A binder for this site on GspM, a type II secretion system protein of the Burkholderia cepacia complex, faces two kinds of chemistry: a β-strand offering backbone hydrogen bonds, and an adjoining helical surface that mixes nonpolar and charged side chains. All structures here are computed, and every binding outcome is a prediction drawn from the modeled interface.

Target sequence: QMTEQANEARSLAAAAQGVAPTGIALRDALTSSLSDHGFAAAQVQVVGNGVQIPLKNAAFPAWTQWVDDVRKQFKVQVAEAHATALKEDGQVDLTVVMQPSSANNK

Starting 76-residue minibinder: SFIYRVTVSAPKGAKSALTAAIIAFILLLIQLGEMPSARRELRRLARRYRGNYEKFIEEAKKFAEKNGISLEIRRD

Here is the predicted structure of the unmutated complex.
Amino acid sequence: QMTEQANEARSLAAAAQGVAPTGIALRDALTSSLSDHGFAAAQVQVVGNGVQIPLKNAAFPAWTQWVDDVRKQFKVQVAEAHATALKEDGQVDLTVVMQPSSANNK
Amino acid sequence: SFIYRVTVSAPKGAKSALTAAIIAFILLLIQLGEMPSARRELRRLARRYRGNYEKFIEEAKKFAEKNGISLEIRRD
Repeated sequence: QMTEQANEARSLAAAAQGVAPTGIALRDALTSSLSDHGFAAAQVQVVGNGVQIPLKNAAFPAWTQWVDDVRKQFKVQVAEAHATALKEDGQVDLTVVMQPSSANNK
Repeated sequence: SFIYRVTVSAPKGAKSALTAAIIAFILLLIQLGEMPSARRELRRLARRYRGNYEKFIEEAKKFAEKNGISLEIRRD
């Protein structure tokens, strides 16, 4: 509990200083953020310096709010987004690939 | 060349075009991030073709290509 909050605080501090978390640090930060947004079962997969996050049967509005929040908070950009609409309105299967936003990619 | 990729699948049902249009619109907005001019253009496009989801999808693909986004939409 204390360790998880400390890791999140370190990731937020790094993002505020313009140092985007990558790899494992990004995975840990996004895992906590997903849980806070109701996606506690999400499994964040490290891919290079970024992440891939598959979600099944997700509420699309909640997911879009989460993406918007973390894109700014952790200085990440969405490189890929794959959405499959499910039968129930507003429910989707999603995969997002996010990468740190680098100052050298302006 | 394309920097960002978006895939939307709305395989079947009476709302396939509407569902695909809504998801594509939102995913494009997310991909545009902090580009207010491009976001305004996308919103104008959605308003212009409100209720004509097939036409919006056609125009959204052209808009995506202009903005470096690969948009693939799969429907039945």

The binder's first strand pairs with the target strand from Ala79 to Ala85, while its first helix lies against target Phe60, Trp63, Thr64, Val67 and Val78.

## Design 1

S9T, A10F and E34Q together give a predicted loss in binding. Binder Thr9 keeps serine's strand pairing, and Phe10, like alanine, only grazes target Ala85. In the loop after the binder's helix, Gln34 gives up glutamate's salt bridge to target Arg71, which may contribute to the loss.

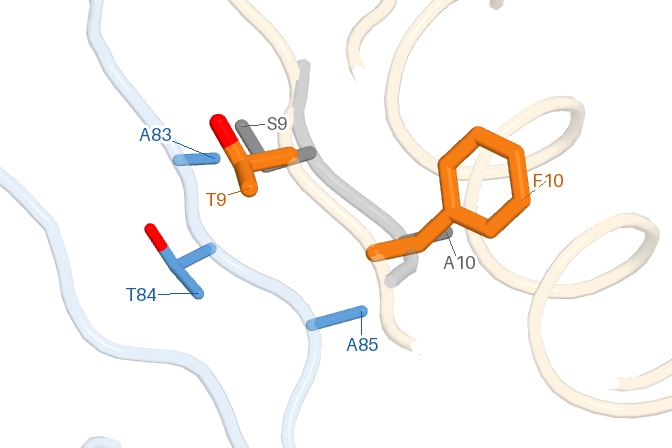
S9T and A10F beside target Ala83, Thr84 and Ala85, with old side chains gray, new ones orange and target residues blue. Each close-up shows one of several predicted models, with close polar atoms joined by dashes; only those that persist from model to model count as bonds in the text.

## Design 2

With Y4P and A10Y, the modeled grip is about as tight as before. On the binder's strand, Pro4 loses tyrosine's hydrogen bond to target Gln77 and most of its packing, while Tyr10 hardly reaches the target. Binder Phe2 now rests on target Gln77 and Ala79, perhaps compensating. The starting design remains the best so far.

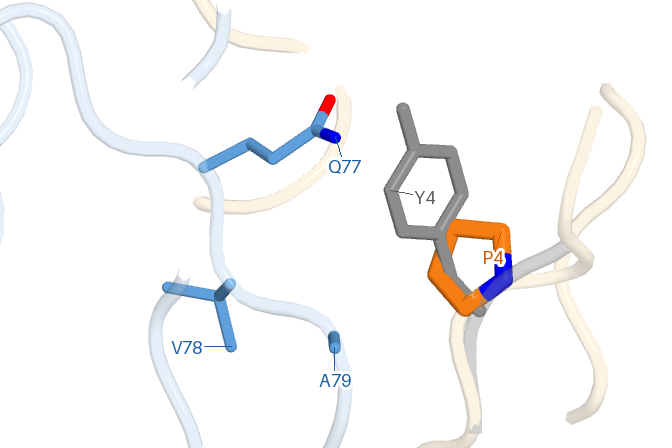
Y4P beside target Gln77, Val78 and Ala79.

## Design 3

With R5M and L27E in place, the binder is predicted to bind far worse. No reliable pose emerges. Previously, binder Arg5 lies against target Glu80, and helix residue Leu27 against Phe60, Trp63 and Ala81. Burying a carboxylate in that nonpolar patch is probably costly, although the two changes cannot be separated.

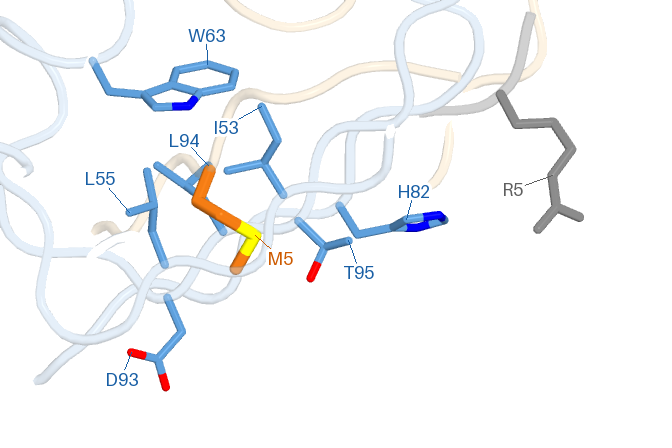
R5M, laid onto the earlier design's pose, with target residues including Trp63, His82 and Leu94.

## Design 4

R5L with I23V is predicted to be strongly detrimental. Binder Leu5 retains the strand pairing and touches target Glu80 and His82, but removes a positive charge beside the glutamate. On the helix, the shorter Val23 keeps target Phe60 and loses Ala85. Either effect could be responsible.

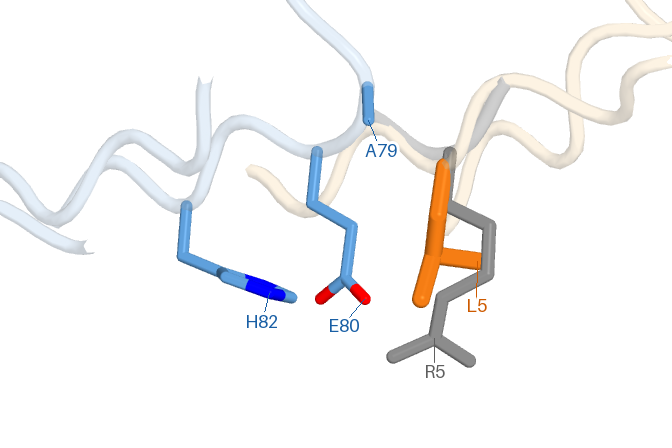
R5L beside target Ala79, Glu80 and His82.

## Design 5

Should I22Y and G33S be adopted, the target is expected to be held more tightly. Binder Ile22 makes no consistent contact, whereas Tyr22 reaches from the helix to target Phe60. In the loop, Ser33 rests against target Arg71, which glycine only brushes. Both added contacts may help, and this becomes the best design so far, carrying both changes forward.

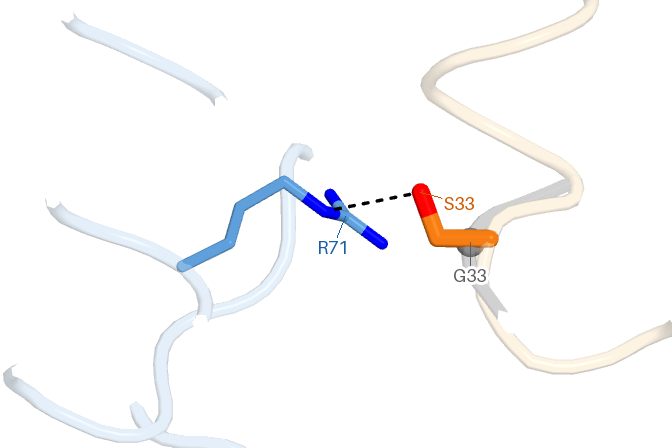
G33S beside target Arg71.

## Design 6

K15E and E34G yield a computed loss. In the best design so far, binder Lys15 only skims target Asp89 and Glu34 has no persistent partner; neither replacement makes a lasting contact. The contacts do not explain the result, though charge reversal near an aspartate or a more flexible loop might.

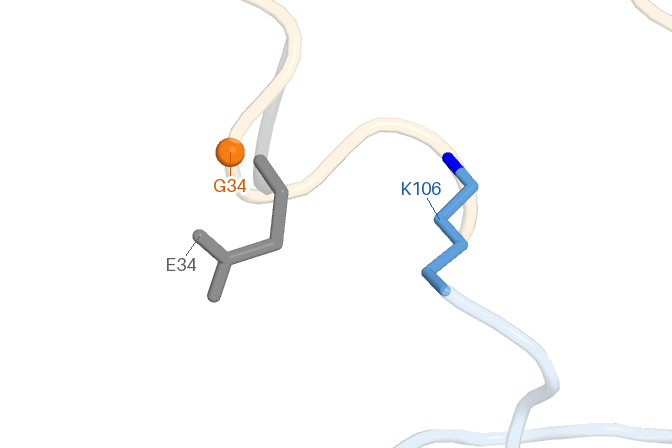
E34G, shown with target Lys106.

## Design 7

The F2E, Y4F and I30A variant has a much looser predicted grip. Binder Glu2 loses phenylalanine's packing on target Ala79, and Phe4 lacks the hydroxyl that bonds to Gln77. On the helix, Ala30 keeps target Val78 but no longer reaches Trp63 or Val67. Binder Lys15 gains a salt bridge to target Asp89, while binder Arg39 approaches the like-charged Arg71. Reduced nonpolar packing is a plausible cause.

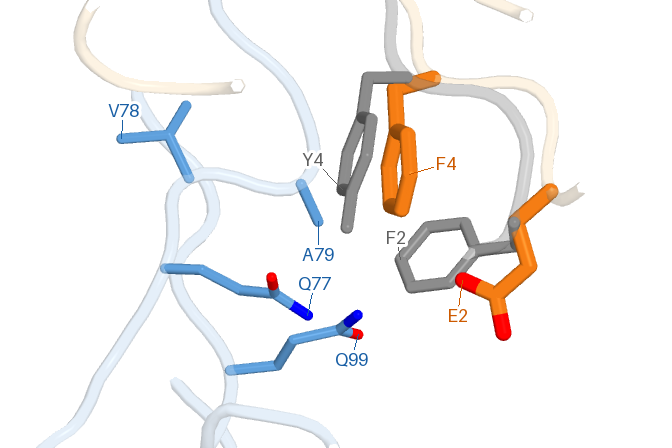
Y4F and F2E with target Gln77, Val78, Ala79 and Gln99.

## Design 8

Carrying I30E and S33I, the binder is expected to bind worse. Binder Glu30 forms a salt bridge with target Arg71 and keeps Val67, but leaves Trp63 and Val78. Binder Ile33 lies against Arg71 as serine does. The new ion pair apparently does not repay the lost nonpolar contact.

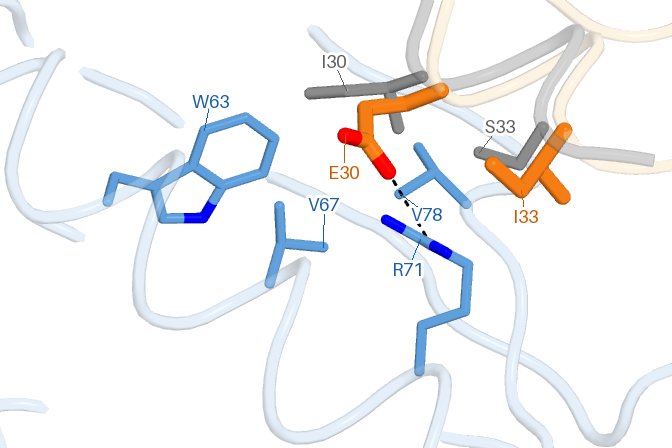
I30E and S33I with target Trp63, Val67, Arg71 and Val78.

## Design 9

Y4Q with E34D is predicted to be neutral. Binder Gln4 retains only marginal contact with target Gln77, Val78 and Ala79, while Asp34 gains a salt bridge to Arg71. The effects may cancel, or both may be small. Design 5 remains the best design so far.

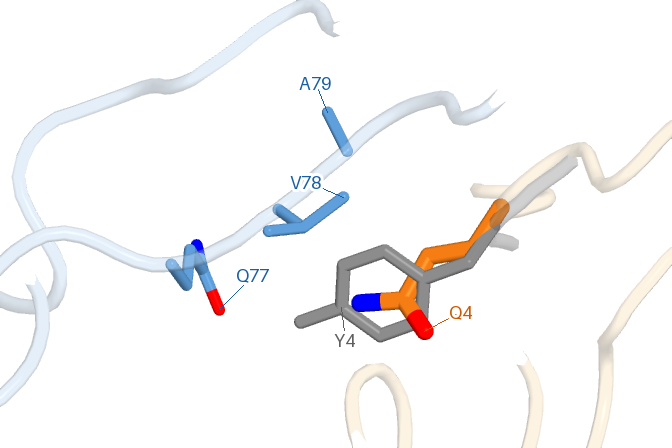
Y4Q beside target Gln77, Val78 and Ala79.

## Design 10

If S33A and E34Y are introduced, the target is expected to be held about equally tightly. Binder Ala33 preserves serine's contact with target Arg71, and Tyr34 adds packing and a hydrogen bond to the same arginine. Position 34 thus seems able to do without a negative charge when it engages Arg71 another way.

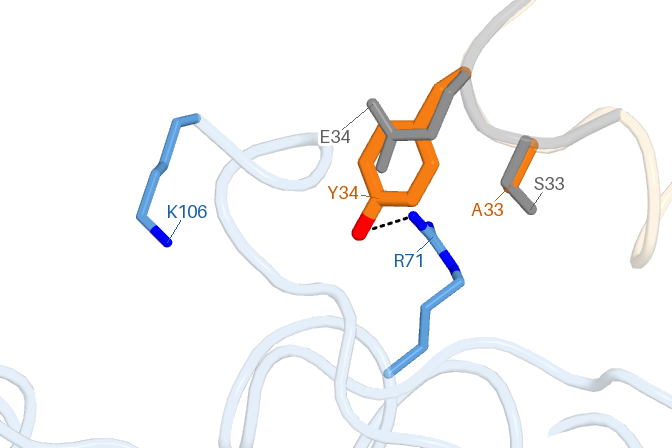
E34Y and S33A with target Arg71 and Lys106.

## Design 11

Y4F and L27K bring a large predicted loss. The complex cannot be modeled with confidence. Binder Phe4 removes the hydroxyl that bonds to target Gln77, but designs 2 and 9 tolerate losing that bond. Suspicion therefore falls on Lys27, which puts a charge where leucine meets target Phe60, Trp63 and Ala81.

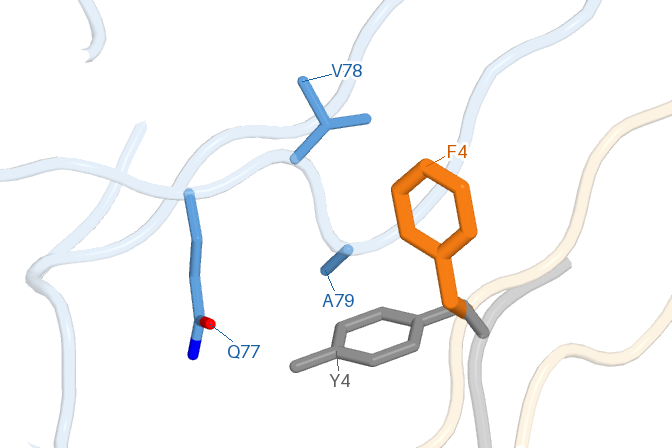
Y4F beside target Gln77, Val78 and Ala79.

## Design 12

With Y22I and S33Y, the computed grip is essentially unchanged. Restoring binder Ile22 removes the ring contact with target Phe60, while Tyr33 keeps serine's packing on Arg71 and adds a hydrogen bond. One may offset the other, so the value of Tyr22 alone remains unsettled.

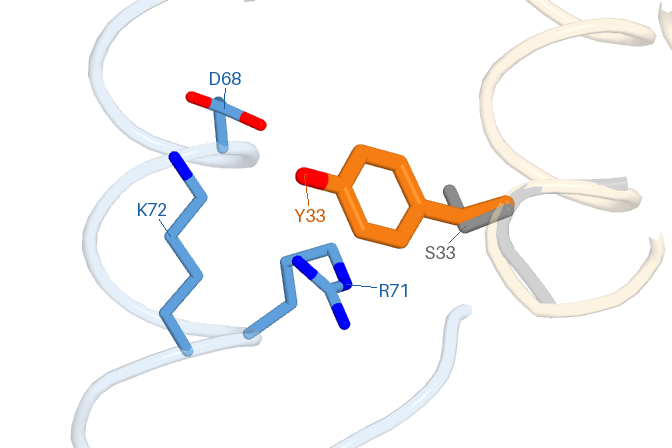
S33Y with target Asp68, Arg71 and Lys72.

## Design 13

With R5S and L27A in place, predicted binding is far worse. No dependable pose is available to inspect. Binder Ser5 removes the long basic side chain beside target Glu80. Ala27 is nonpolar but probably too small to fill leucine's place against target Phe60, Trp63 and Ala81.

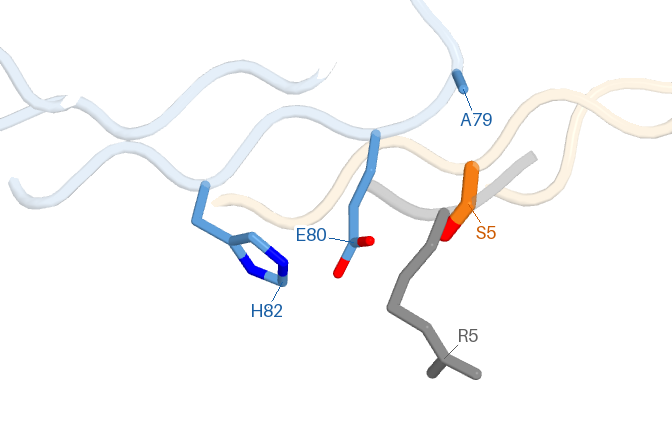
R5S beside target Ala79, Glu80 and His82.

## Design 14

R5K, S9E and Q31I are together predicted to be beneficial. Binder Lys5 preserves arginine's charge, strand pairing and contact with target Glu80. Glu9 keeps serine's contacts and also packs against target His82, forming a hydrogen bond to it as binder Thr7 loses its own. On the helix, Ile31 trades glutamine's hydrogen bond to the backbone of target Val78 for nonpolar packing on that residue. No single change can be credited, and all three pass into the new best design so far.

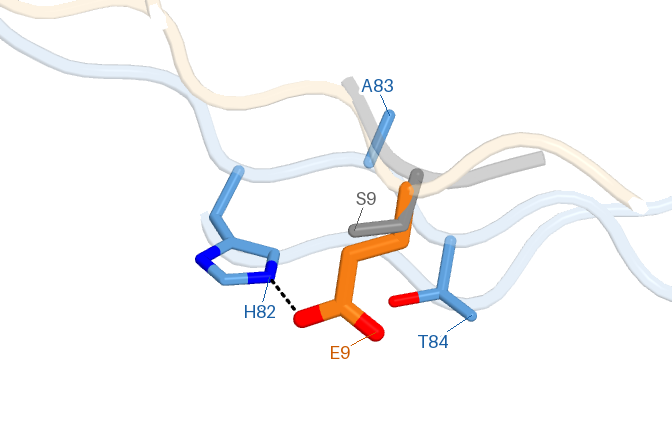
S9E beside target His82, Ala83 and Thr84.

## Design 15

Should V6N, T7V and I30M be adopted, the target is expected to be held more weakly. Binder Asn6 gains a hydrogen bond to the backbone of target Ala81, Val7 keeps threonine's contacts, and Met30 adds Val67 to those of isoleucine. Nearby, binder Lys5 loses target Ala79 and Glu80 and bonds to His82, while Tyr4 switches from target Gln77 to Gln99. This disturbed strand pairing may outweigh the additions.

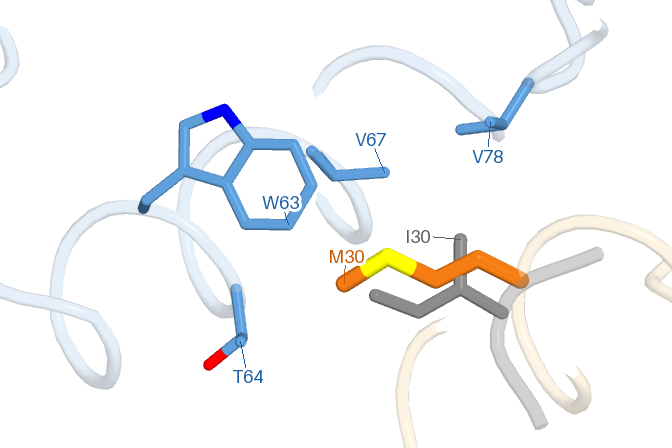
I30M with target Trp63, Thr64, Val67 and Val78.

## Design 16

I3T, I26F and L27N produce a large computed loss. Binder Thr3 gives up a faint contact with target Ala79, and Phe26 meets Phe60 as isoleucine does. The polar Asn27 keeps only Phe60, losing Trp63 and Ala81. Binder Ile30 also leaves Trp63, and Lys5 leaves Glu80. Poorer packing around the target's tryptophan is a likely cause.

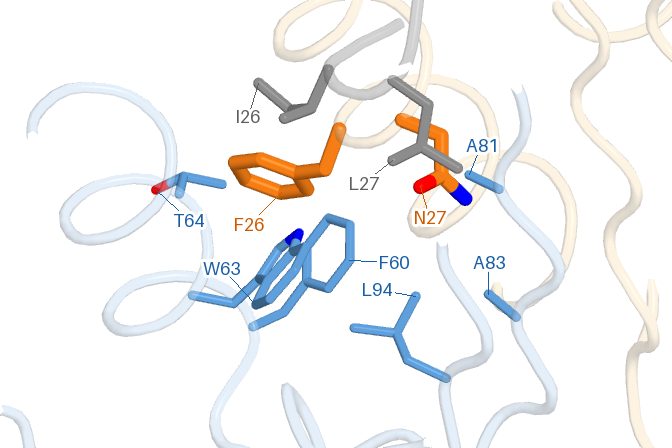
L27N and I26F with target residues including Phe60, Trp63 and Ala81.

## Design 17

The V8S, L27M and I31V variant's modeled grip is much looser. Binder Ser8, like valine, scarcely meets target Ala83, and the shorter Val31 almost loses Val78. Met27 keeps target Phe60 and Ala81 but contacts His82 and Ala83 instead of Trp63, suggesting that shape matters as well as nonpolar character. Binder Glu9 also hands its His82 hydrogen bond back to Thr7 and bonds to target Thr84.

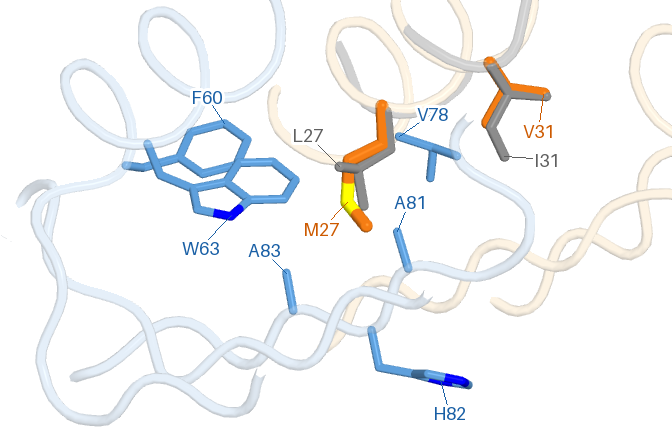
L27M and I31V with target residues including Phe60, Trp63, Val78 and Ala81.

## The overall best design

Design 14, combining R5K, S9E, I22Y, Q31I and G33S, is the best overall. It is predicted to bind far better than the starting design, with a confidently modeled interface.

Final sequence: SFIYKVTVEAPKGAKSALTAAYIAFILLLIILSEMPSARRELRRLARRYRGNYEKFIEEAKKFAEKNGISLEIRRD

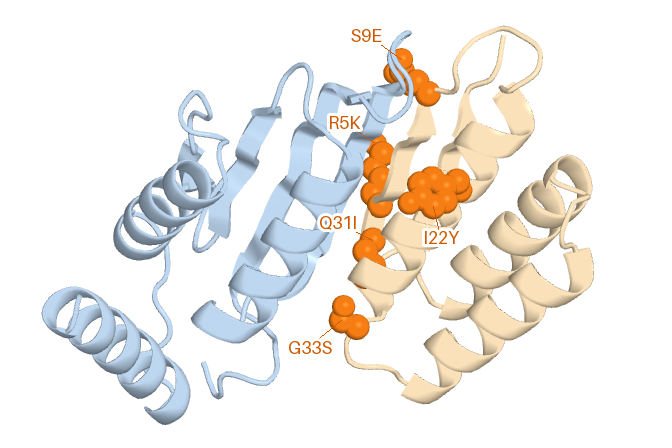
The whole final complex, with the target pale blue, the binder pale orange and side chains that differ from the start as orange spheres.

The predictions favor a binder strand whose positions 5, 7 and 9 pair with the target backbone from Ala79 to Ala85. Position 5 appears to suit lysine or arginine beside target Glu80, and glutamate at position 9 can engage His82.

On the binder's helix, they favor Leu27 against target Phe60, Trp63 and Ala81. Every design replacing it is predicted to bind far worse, although each carries other changes too. Around it, the preferred arrangement has Tyr22, Ile23 and Ile26 on target Phe60, Ile30 on Trp63 and Val78, and Ile31 on Val78.

Binder positions 4, 33 and 34 are more permissive, with the latter two contacting target Arg71 through varied side chains. The predictions argue against charged or smaller residues at positions 27 and 30, uncharged residues at position 5, and changes that disturb the strand pairing.